# Mutating a minibinder against a bacterial DUF3800 domain-containing protein

Target sequence: MFVFLDESGDLGFDFTKGGTSRFFVITILVVENYEDRVRLFKAVERTIKNKVRKGKKGKSLEIELKGAKTSVSVKAYFFRQLDNVKFQIYSLVLNKARVYDALQENQAKLYNYIARLLIQKCPFQKAKNKVILTLDKSKDQEGIKDFNRYLLLQLQSSIPVSKPVEIFHVASHENKGIQAADLFSRGIFRKHERKDMEWYHQFRGRIKFEDVYLK

Starting binder: SDEEKFERKLREAREDVRELEEMVRRAGGTREMREKLRDARRFLRDHERAFEEYRRGRLSPEERKALKKSLDDLAFFFLAAAQELDVEISR

Modelled complex:
Amino acid sequence: MFVFLDESGDLGFDFTKGGTSRFFVITILVVENYEDRVRLFKAVERTIKNKVRKGKKGKSLEIELKGAKTSVSVKAYFFRQLDNVKFQIYSLVLNKARVYDALQENQAKLYNYIARLLIQKCPFQKAKNKVILTLDKSKDQEGIKDFNRYLLLQLQSSIPVSKPVEIFHVASHENKGIQAADLFSRGIFRKHERKDMEWYHQFRGRIKFEDVYLK
Amino acid sequence: SDEEKFERKLREAREDVRELEEMVRRAGGTREMREKLRDARRFLRDHERAFEEYRRGRLSPEERKALKKSLDDLAFFFLAAAQELDVEISR
Repeated sequence: MFVFLDESGDLGFDFTKGGTSRFFVITILVVENYEDRVRLFKAVERTIKNKVRKGKKGKSLEIELKGAKTSVSVKAYFFRQLDNVKFQIYSLVLNKARVYDALQENQAKLYNYIARLLIQKCPFQKAKNKVILTLDKSKDQEGIKDFNRYLLLQLQSSIPVSKPVEIFHVASHENKGIQAADLFSRGIFRKHERKDMEWYHQFRGRIKFEDVYLK
Repeated sequence: SDEEKFERKLREAREDVRELEEMVRRAGGTREMREKLRDARRFLRDHERAFEEYRRGRLSPEERKALKKSLDDLAFFFLAAAQELDVEISR
């Protein structure tokens, strides 16, 4: 089972600053088998080649699919490449305005708690051999995302026999699964932060879980 | 010792869960509140089981460090659970 985790928004609580988001989103993309992971990665590659790299030959390693910089028309093209790909989207949205002051004091613990709640909704018991969890290390600037194998197993009460969980921290340009997760996470973030549903409406049929923490 | 610190943190966590139980009882014990309480109780039990493995010498050095960090976070996690219940009760 292949699992890609990405975040959108920030965990800052100074709302007087112009860059502080009102919501923080964790999104998990679950792909159960290797064949669908290959198809997902090819869908990202095809989208980069045909819609992002147009006229930019020789820079493929520096070009990636980014939710914040990709038009809705390009996102729609990407999603059409996924018609025969099996995957599921799980997301938890923190309403930061409702977080009590005592919880705001430790962003790392708050992140780990929200991530724990979301991970408990994921179908890890369906994994045949192991779970491969991939995270974007470029967004882990404070070392907040401390997922170790033991803690992850402790948080997954639905697995009657422990299956190995491998955790990888990668740069987004190195992993097409993280790039895909970024597109969906950004769509959920824009729905809550900006009431922009243009991209969200196209992929919402693939969402197995979405909830707001502190409604 | 580390064992004494872990035992103390687990005693405090049991008190935190008892407070969550009382909150749910006073608010009428809706389905959503009972579900959140069940998750909190399970989280406590997972840590109690991990501590028993620690006492039996069954944890690697890496696993012991992970348990210590998780036990250090328990008070925060149950505070977050209490806040979620408060928001649910006020809704």

All structures and outcomes here are computed predictions, not laboratory measurements.

## The middle of the binder's third helix

The first mutant combines Phe43Lys, Phe76Glu and Phe77Tyr. Binder Phe43 rests on target Arg116, Phe76 on target Leu103, Lys109 and Leu110, and Phe77 on target Asn112, Tyr113 and Arg116. Predicted target engagement is greatly reduced relative to the starting design. No reliable bound arrangement emerges, plausibly because charges replace packed rings.

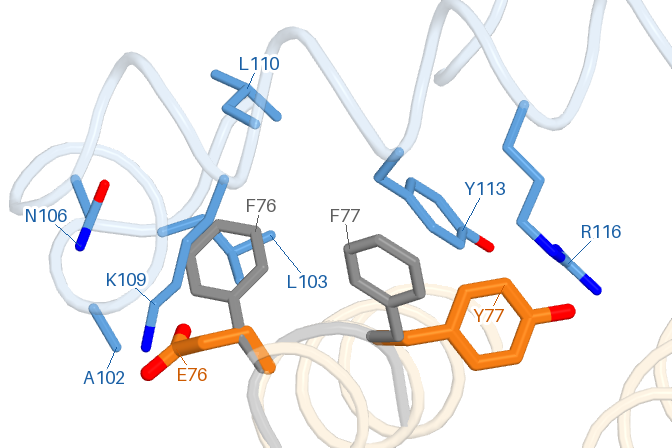
Phe77Tyr and Phe76Glu are overlaid on the earlier pose, with old side chains gray, new ones orange, and target residues including Leu103, Leu110 and Tyr113 blue. Each close-up shows one of several predicted models, with close polar atoms joined by dashes; a bond that most other predictions lack is treated as absent in the text.

Again from the starting design come Arg42Glu, Leu79Glu and Ala81Leu. Binder Arg42 has no stable partner, Leu79 lies against target Leu103, and Ala81 grazes target Tyr113. The modelled consequence for complex formation is a loss. Glu79 still meets Leu103, while Glu42 and Leu81 only brush the target. Binder Glu32 gains a salt bridge to target Lys215, but binder Phe77 leaves target Arg116. That separation, or a carboxylate against leucine, may be the cost.

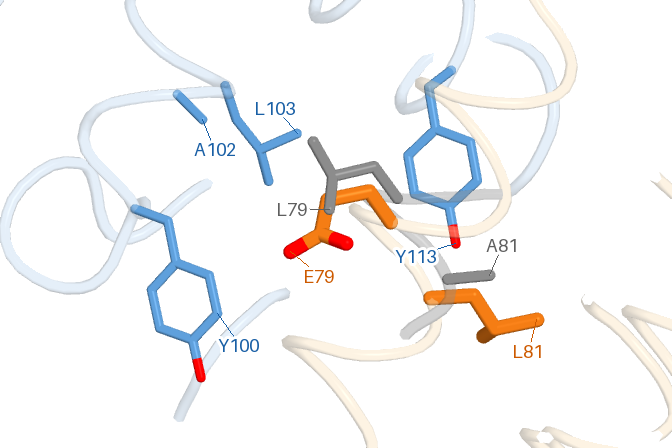
Leu79Glu and Ala81Leu appear with target Tyr100, Leu103 and Tyr113.

Phe76Tyr, Gln83Ala and Glu84Met alter the ring beside target Leu110 and positions farther along the helix. Binder Gln83 touches target Tyr100 and Leu103 and hydrogen-bonds to the Tyr100 backbone, while Glu84 leans on target Tyr213. The computed verdict is much weaker binding, with no dependable pose. Alanine cannot make that hydrogen bond, and tyrosine's hydroxyl may suit the leucines poorly, but the effects cannot be separated.

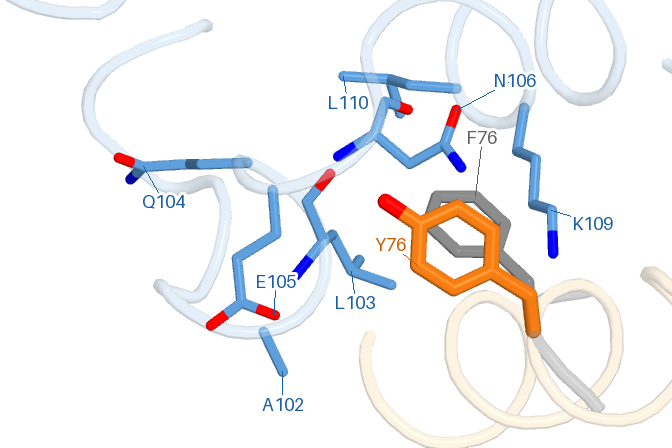
Phe76Tyr is overlaid on the earlier pose near target Leu103, Lys109 and Leu110.

Phe76Asp changes only the ring lying on target Leu103, Lys109 and Leu110. Predicted engagement falls sharply, and the binder cannot be placed with confidence. A short carboxylate probably gives up water without covering the nonpolar surface.

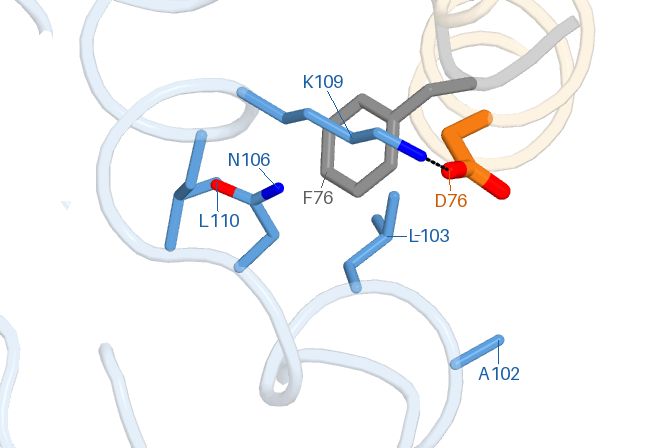
Phe76Asp is shown among target Leu103, Lys109 and Leu110.

Phe76Met offers the same patch a flexible, nonpolar chain. The consequence for complex formation is a large predicted loss. Met76 keeps the ring's partners and adds target Asn106, while binder Gln83 slips off target Leu103. Hydrophobicity alone seems insufficient, and the phenyl ring's shape and rigidity probably matter.

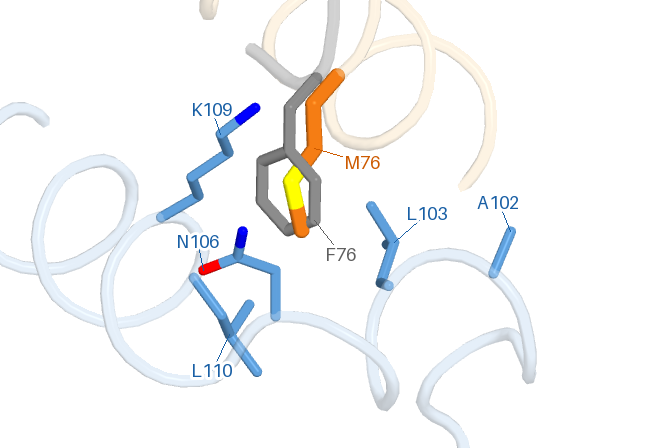
Phe76Met appears with target Leu103, Asn106, Lys109 and Leu110.

## Polar and aromatic positions along the third helix

Glu63Trp, Lys69Asn and Asp73Arg come together. Binder Glu63 contacts target Tyr150, Lys69 contacts target Asp146, and Asp73 forms a salt bridge with target Lys109. The verdict is greatly reduced binding in the prediction, which yields no trustworthy pose. One possible cause is that Arg73 would face Lys109 with a like charge.

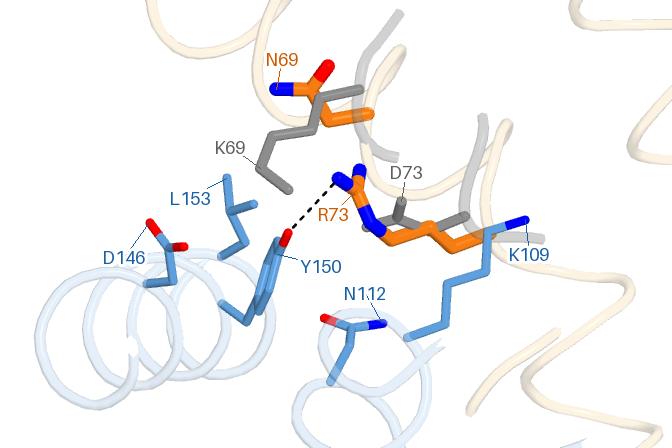
Asp73Arg and Lys69Asn are drawn with target Lys109, Asp146 and Tyr150.

Phe76Trp, Phe77Asp and Gln83Glu replace side chains touching target Leu110, Arg116 and Tyr100, respectively. Expected engagement is far lower. Trp76 extends to target Tyr113, Glu83 retains the backbone hydrogen bond, and salt bridges form to target Lys121 and Lys215. Asp77, however, touches only Tyr113, suggesting that outlying charge pairs cannot make up for altered central packing.

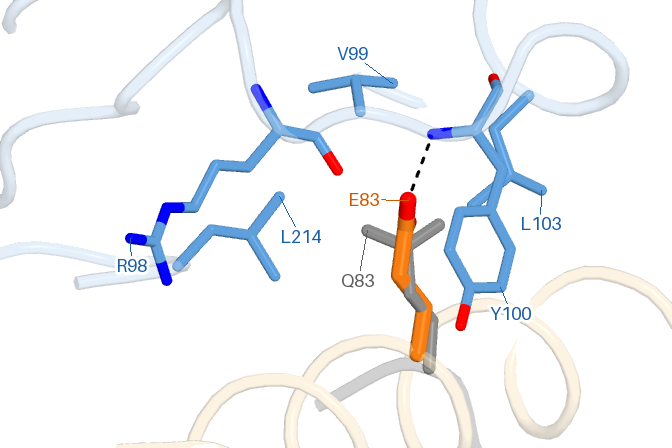
Gln83Glu is shown beside target Val99, Tyr100, Leu103 and Leu214.

Asp72Glu lengthens a binder side chain that just reaches target Lys109. It makes essentially no difference to modelled complex formation, and the starting design remains the best design so far. Glu72 is equally marginal, as seems reasonable for a change that preserves charge. Binder Phe77 loses target Arg116, so losing that contact need not be costly by itself.

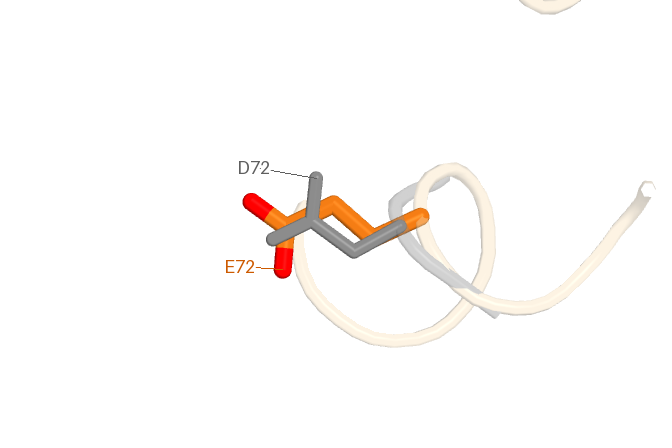
Asp72Glu is shown with no target residue near enough to draw.

Lys5Tyr, Phe76Trp and Gln83Tyr combine a first-helix position lacking steady target contact with the residues beside target Leu110 and Tyr100. The computed verdict is much weaker binding. Tyr5 finds no partner, Trp76 again reaches target Tyr113, and Tyr83 hydrogen-bonds to the backbones of target Arg98 and Tyr100. Binder Glu84 gains hydrogen bonds, but Ala80 loses its backbone bond to target Tyr213, and binder Arg91 nears the like-charged target Arg98. The larger rings may disturb how the helix sits.

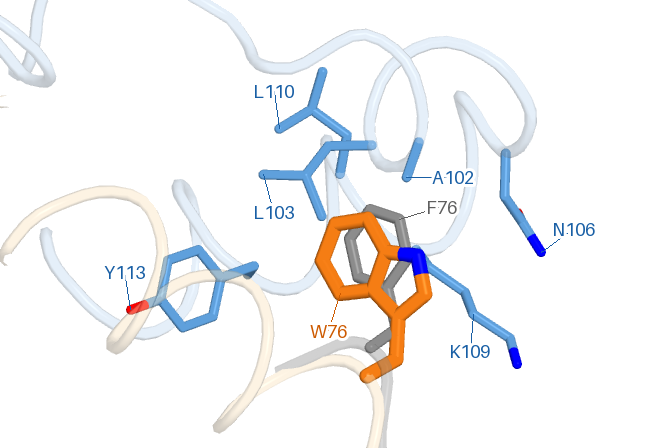
Phe76Trp appears among target Leu103, Lys109, Leu110 and Tyr113.

Phe77Ile, Gln83Tyr and Glu84Leu change residues resting on target Tyr113, Tyr100 and Tyr213, respectively. Predicted engagement is reduced. Leu84 adds target Leu214, and salt bridges appear elsewhere, but Ile77 loses target Asn112 and Arg116, and Tyr83 makes no backbone hydrogen bond here. These losses may outweigh the additions.

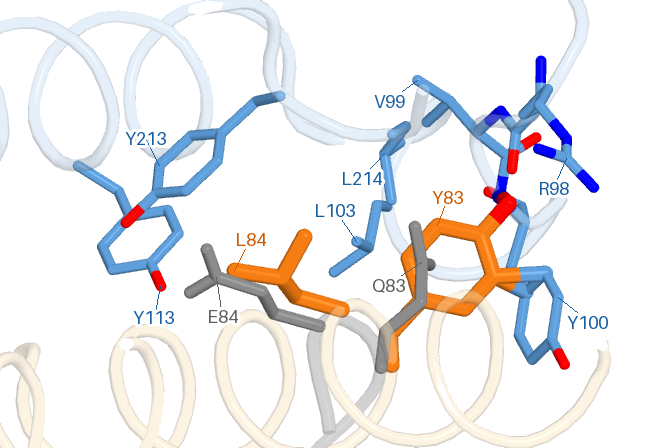
Gln83Tyr and Glu84Leu are drawn with target Tyr100, Leu103, Tyr213 and Leu214.

## Alanines facing the target

Ala80Ile enlarges a residue that sits against target Leu103 and Tyr113 and bonds through its backbone to target Tyr213. The modelled consequence is a loss in complex formation. Ile80 reaches target Leu110 but lacks the hydrogen bond. Despite new contacts from the second helix, binder Phe76 loses Leu110, and Phe77 loses target Asn112 and Arg116. The added bulk probably props these rings away from their partners.

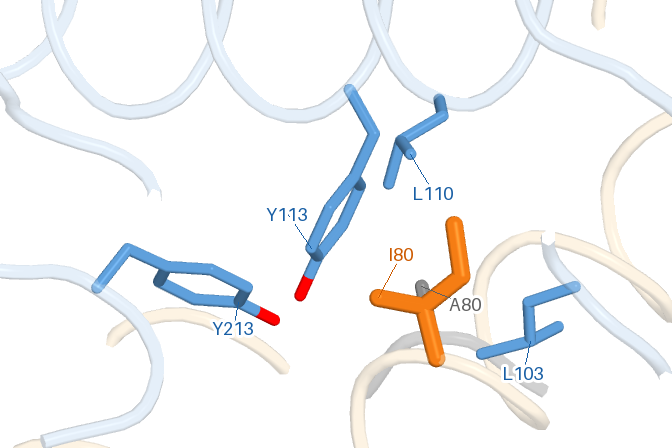
Ala80Ile is shown among target Leu103, Leu110, Tyr113 and Tyr213.

Ala66Val enlarges an alanine lying on target Tyr150. The verdict is roughly unchanged predicted binding, and the mutation is not kept. Val66 adds target Gln154, while binder Arg42 approaches the like charge of target Arg116. This site apparently has room for a small branch but gains little from it.

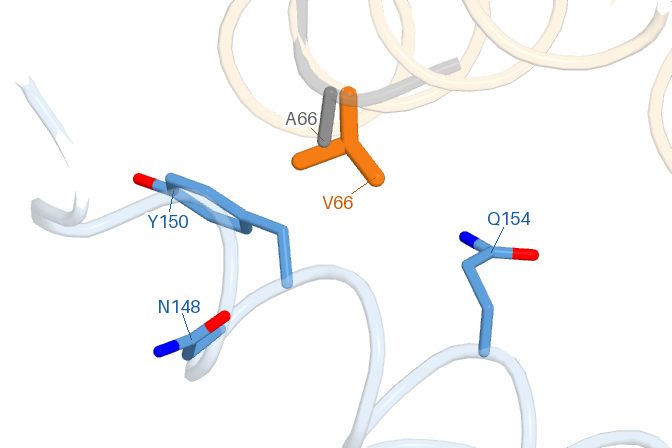
Ala66Val appears near target Tyr150 and Gln154.

## The surface from target Tyr113 to Tyr100

Phe77Glu, Ala80Val and Gln83Val change the ring and the alanine on target Tyr113, along with the amide bonded to target Tyr100. Computed engagement drops steeply, leaving no convincing pose. Lost ring packing, crowding and a missing hydrogen bond could each contribute.

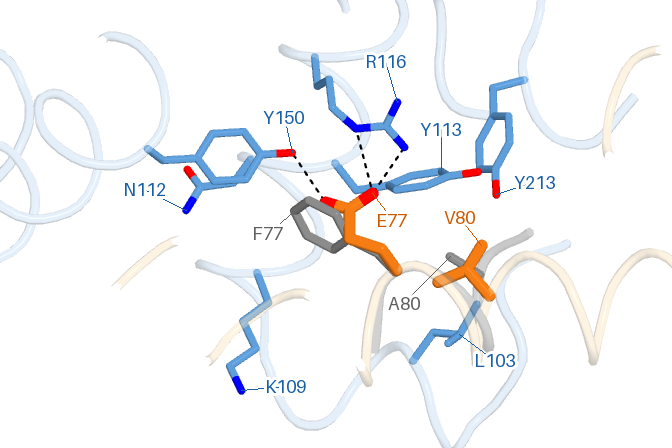
Phe77Glu and Ala80Val are drawn with target Leu103, Tyr113, Arg116 and Tyr213.

Gln83Asn shortens by one methylene the amide side chain that touches target Tyr100 and Leu103. The predicted consequence for complex formation is a large gain, making this the best design so far. Asn83 hydrogen-bonds to the backbone of target Arg98 as well as Tyr100 and adds packing against target Leu214. Binder Leu79 now also reaches Tyr100. Tyr83 made similar bonds in a mutant that fared poorly, so the benefit probably depends on making them with a compact side chain.

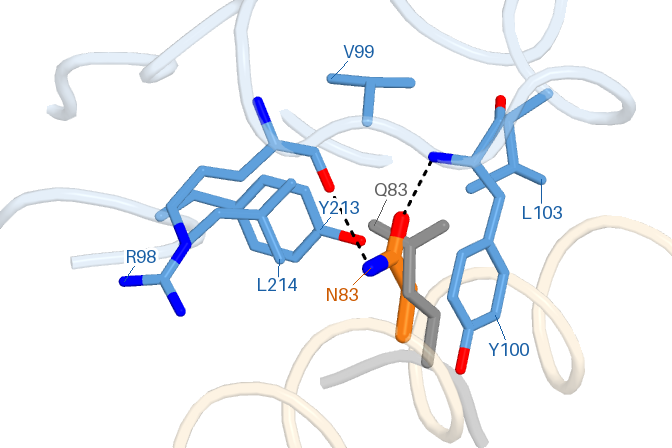
Gln83Asn is shown with target Arg98, Tyr100, Leu103 and Leu214.

## Across the second and third helices

With Asn83 carried forward, the next mutant adds Ala66Trp, Asp73Tyr and Leu79Tyr. Binder Ala66 now lacks a steady partner, Asp73 pairs with target Lys109, and Leu79 covers target Tyr100 and Leu103. The modelled verdict is reduced binding. In a shifted pose, Trp66 meets target Leu153, Tyr73 hydrogen-bonds to target Asn112 and Asp146, and Tyr79 touches only target Ala102. These contacts apparently do not repay the lost salt bridge and leucine packing.

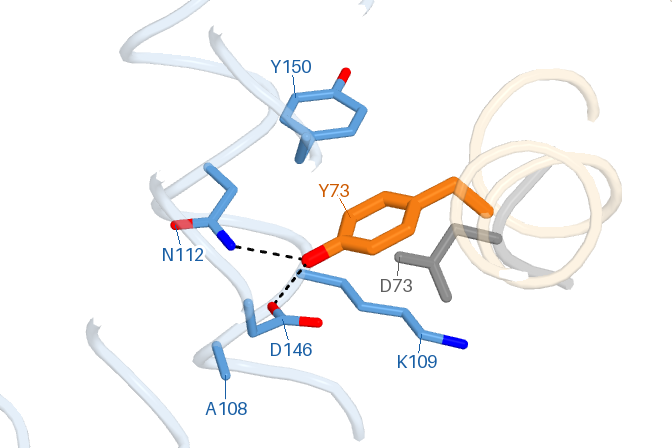
Asp73Tyr appears with target Lys109, Asn112, Asp146 and Tyr150.

Phe76Ile, Ala82Leu and Asp86Arg are also made on the Asn83 design. Binder Phe76 occupies its usual leucine patch, Ala82 skims target Tyr100, and Asp86 hydrogen-bonds to that tyrosine. Expected engagement is greatly reduced. Ile76 loses target Leu103 and Leu110, while Leu82 and Arg86 hardly reach Tyr100. Removing the ring is a likely cause, given the single mutants at 76, though the lost hydrogen bond may add to it.

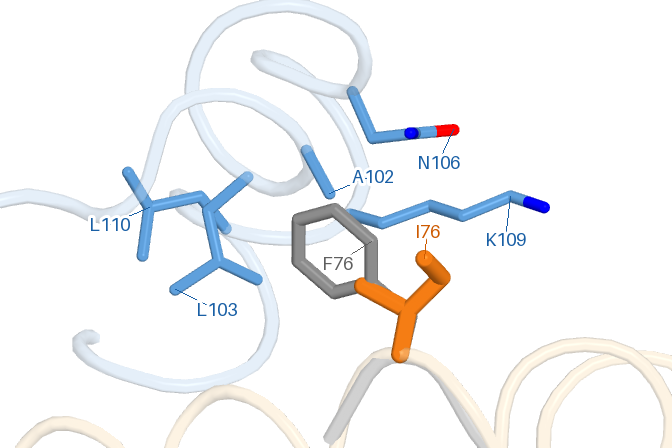
Phe76Ile is drawn with target Leu103, Asn106, Lys109 and Leu110.

His47Asn, Ala50Leu and Glu84Asp start from the same design. On the second helix, His47 brushes target Tyr150 and Gln154, and Ala50 has no lasting contact. On the third, Glu84 rests on target Tyr213. The computed consequence for complex formation is a gain, and all three mutations are kept. Asn47 has no steady partner, Leu50 meets target Leu153, Asp84 stays on Tyr213, and binder Phe76 adds target Asn106. The nonpolar leucine pairing is a plausible reason, but no mutant isolates it.

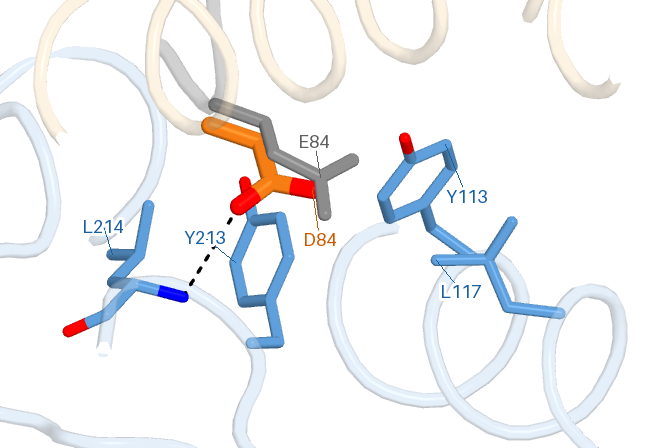
Glu84Asp appears near target Tyr113, Tyr213 and Leu214.

## What the target wants from a binder

The best design overall carries His47Asn, Ala50Leu, Gln83Asn and Glu84Asp. Its interface is modelled with confidence, and its predicted binding is far better than that of the starting design.

Final binder: SDEEKFERKLREAREDVRELEEMVRRAGGTREMREKLRDARRFLRDNERLFEEYRRGRLSPEERKALKKSLDDLAFFFLAAANDLDVEISR

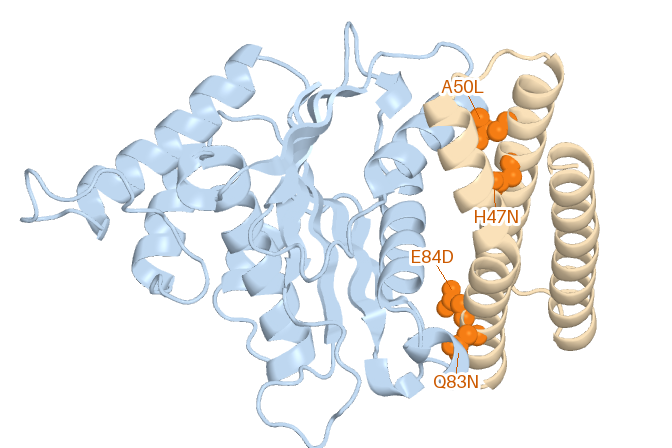
The final complex shows the target in pale blue, the binder in pale orange, and side chains changed from the start as orange spheres.

The predictions favor an interface carried by the binder's third helix. Position 76 suits phenylalanine against target Leu103 and Leu110, since every mutant replacing it fares much worse. Position 80 suits a small alanine beside target Tyr113, and position 83 a short asparagine amide facing the backbone of target Arg98 and Tyr100.

With less certainty, because the evidence comes from combined mutations, they favor binder Phe77 on target Tyr113, Leu79 on target Leu103, Asp73 opposite target Lys109, and Leu50 against target Leu153. Modest changes at binder positions 66 and 72 appear neutral. The predictions argue against putting charges on the nonpolar patches, adding bulk at position 80, and trading the fit of the central rings for extra contacts at the edges.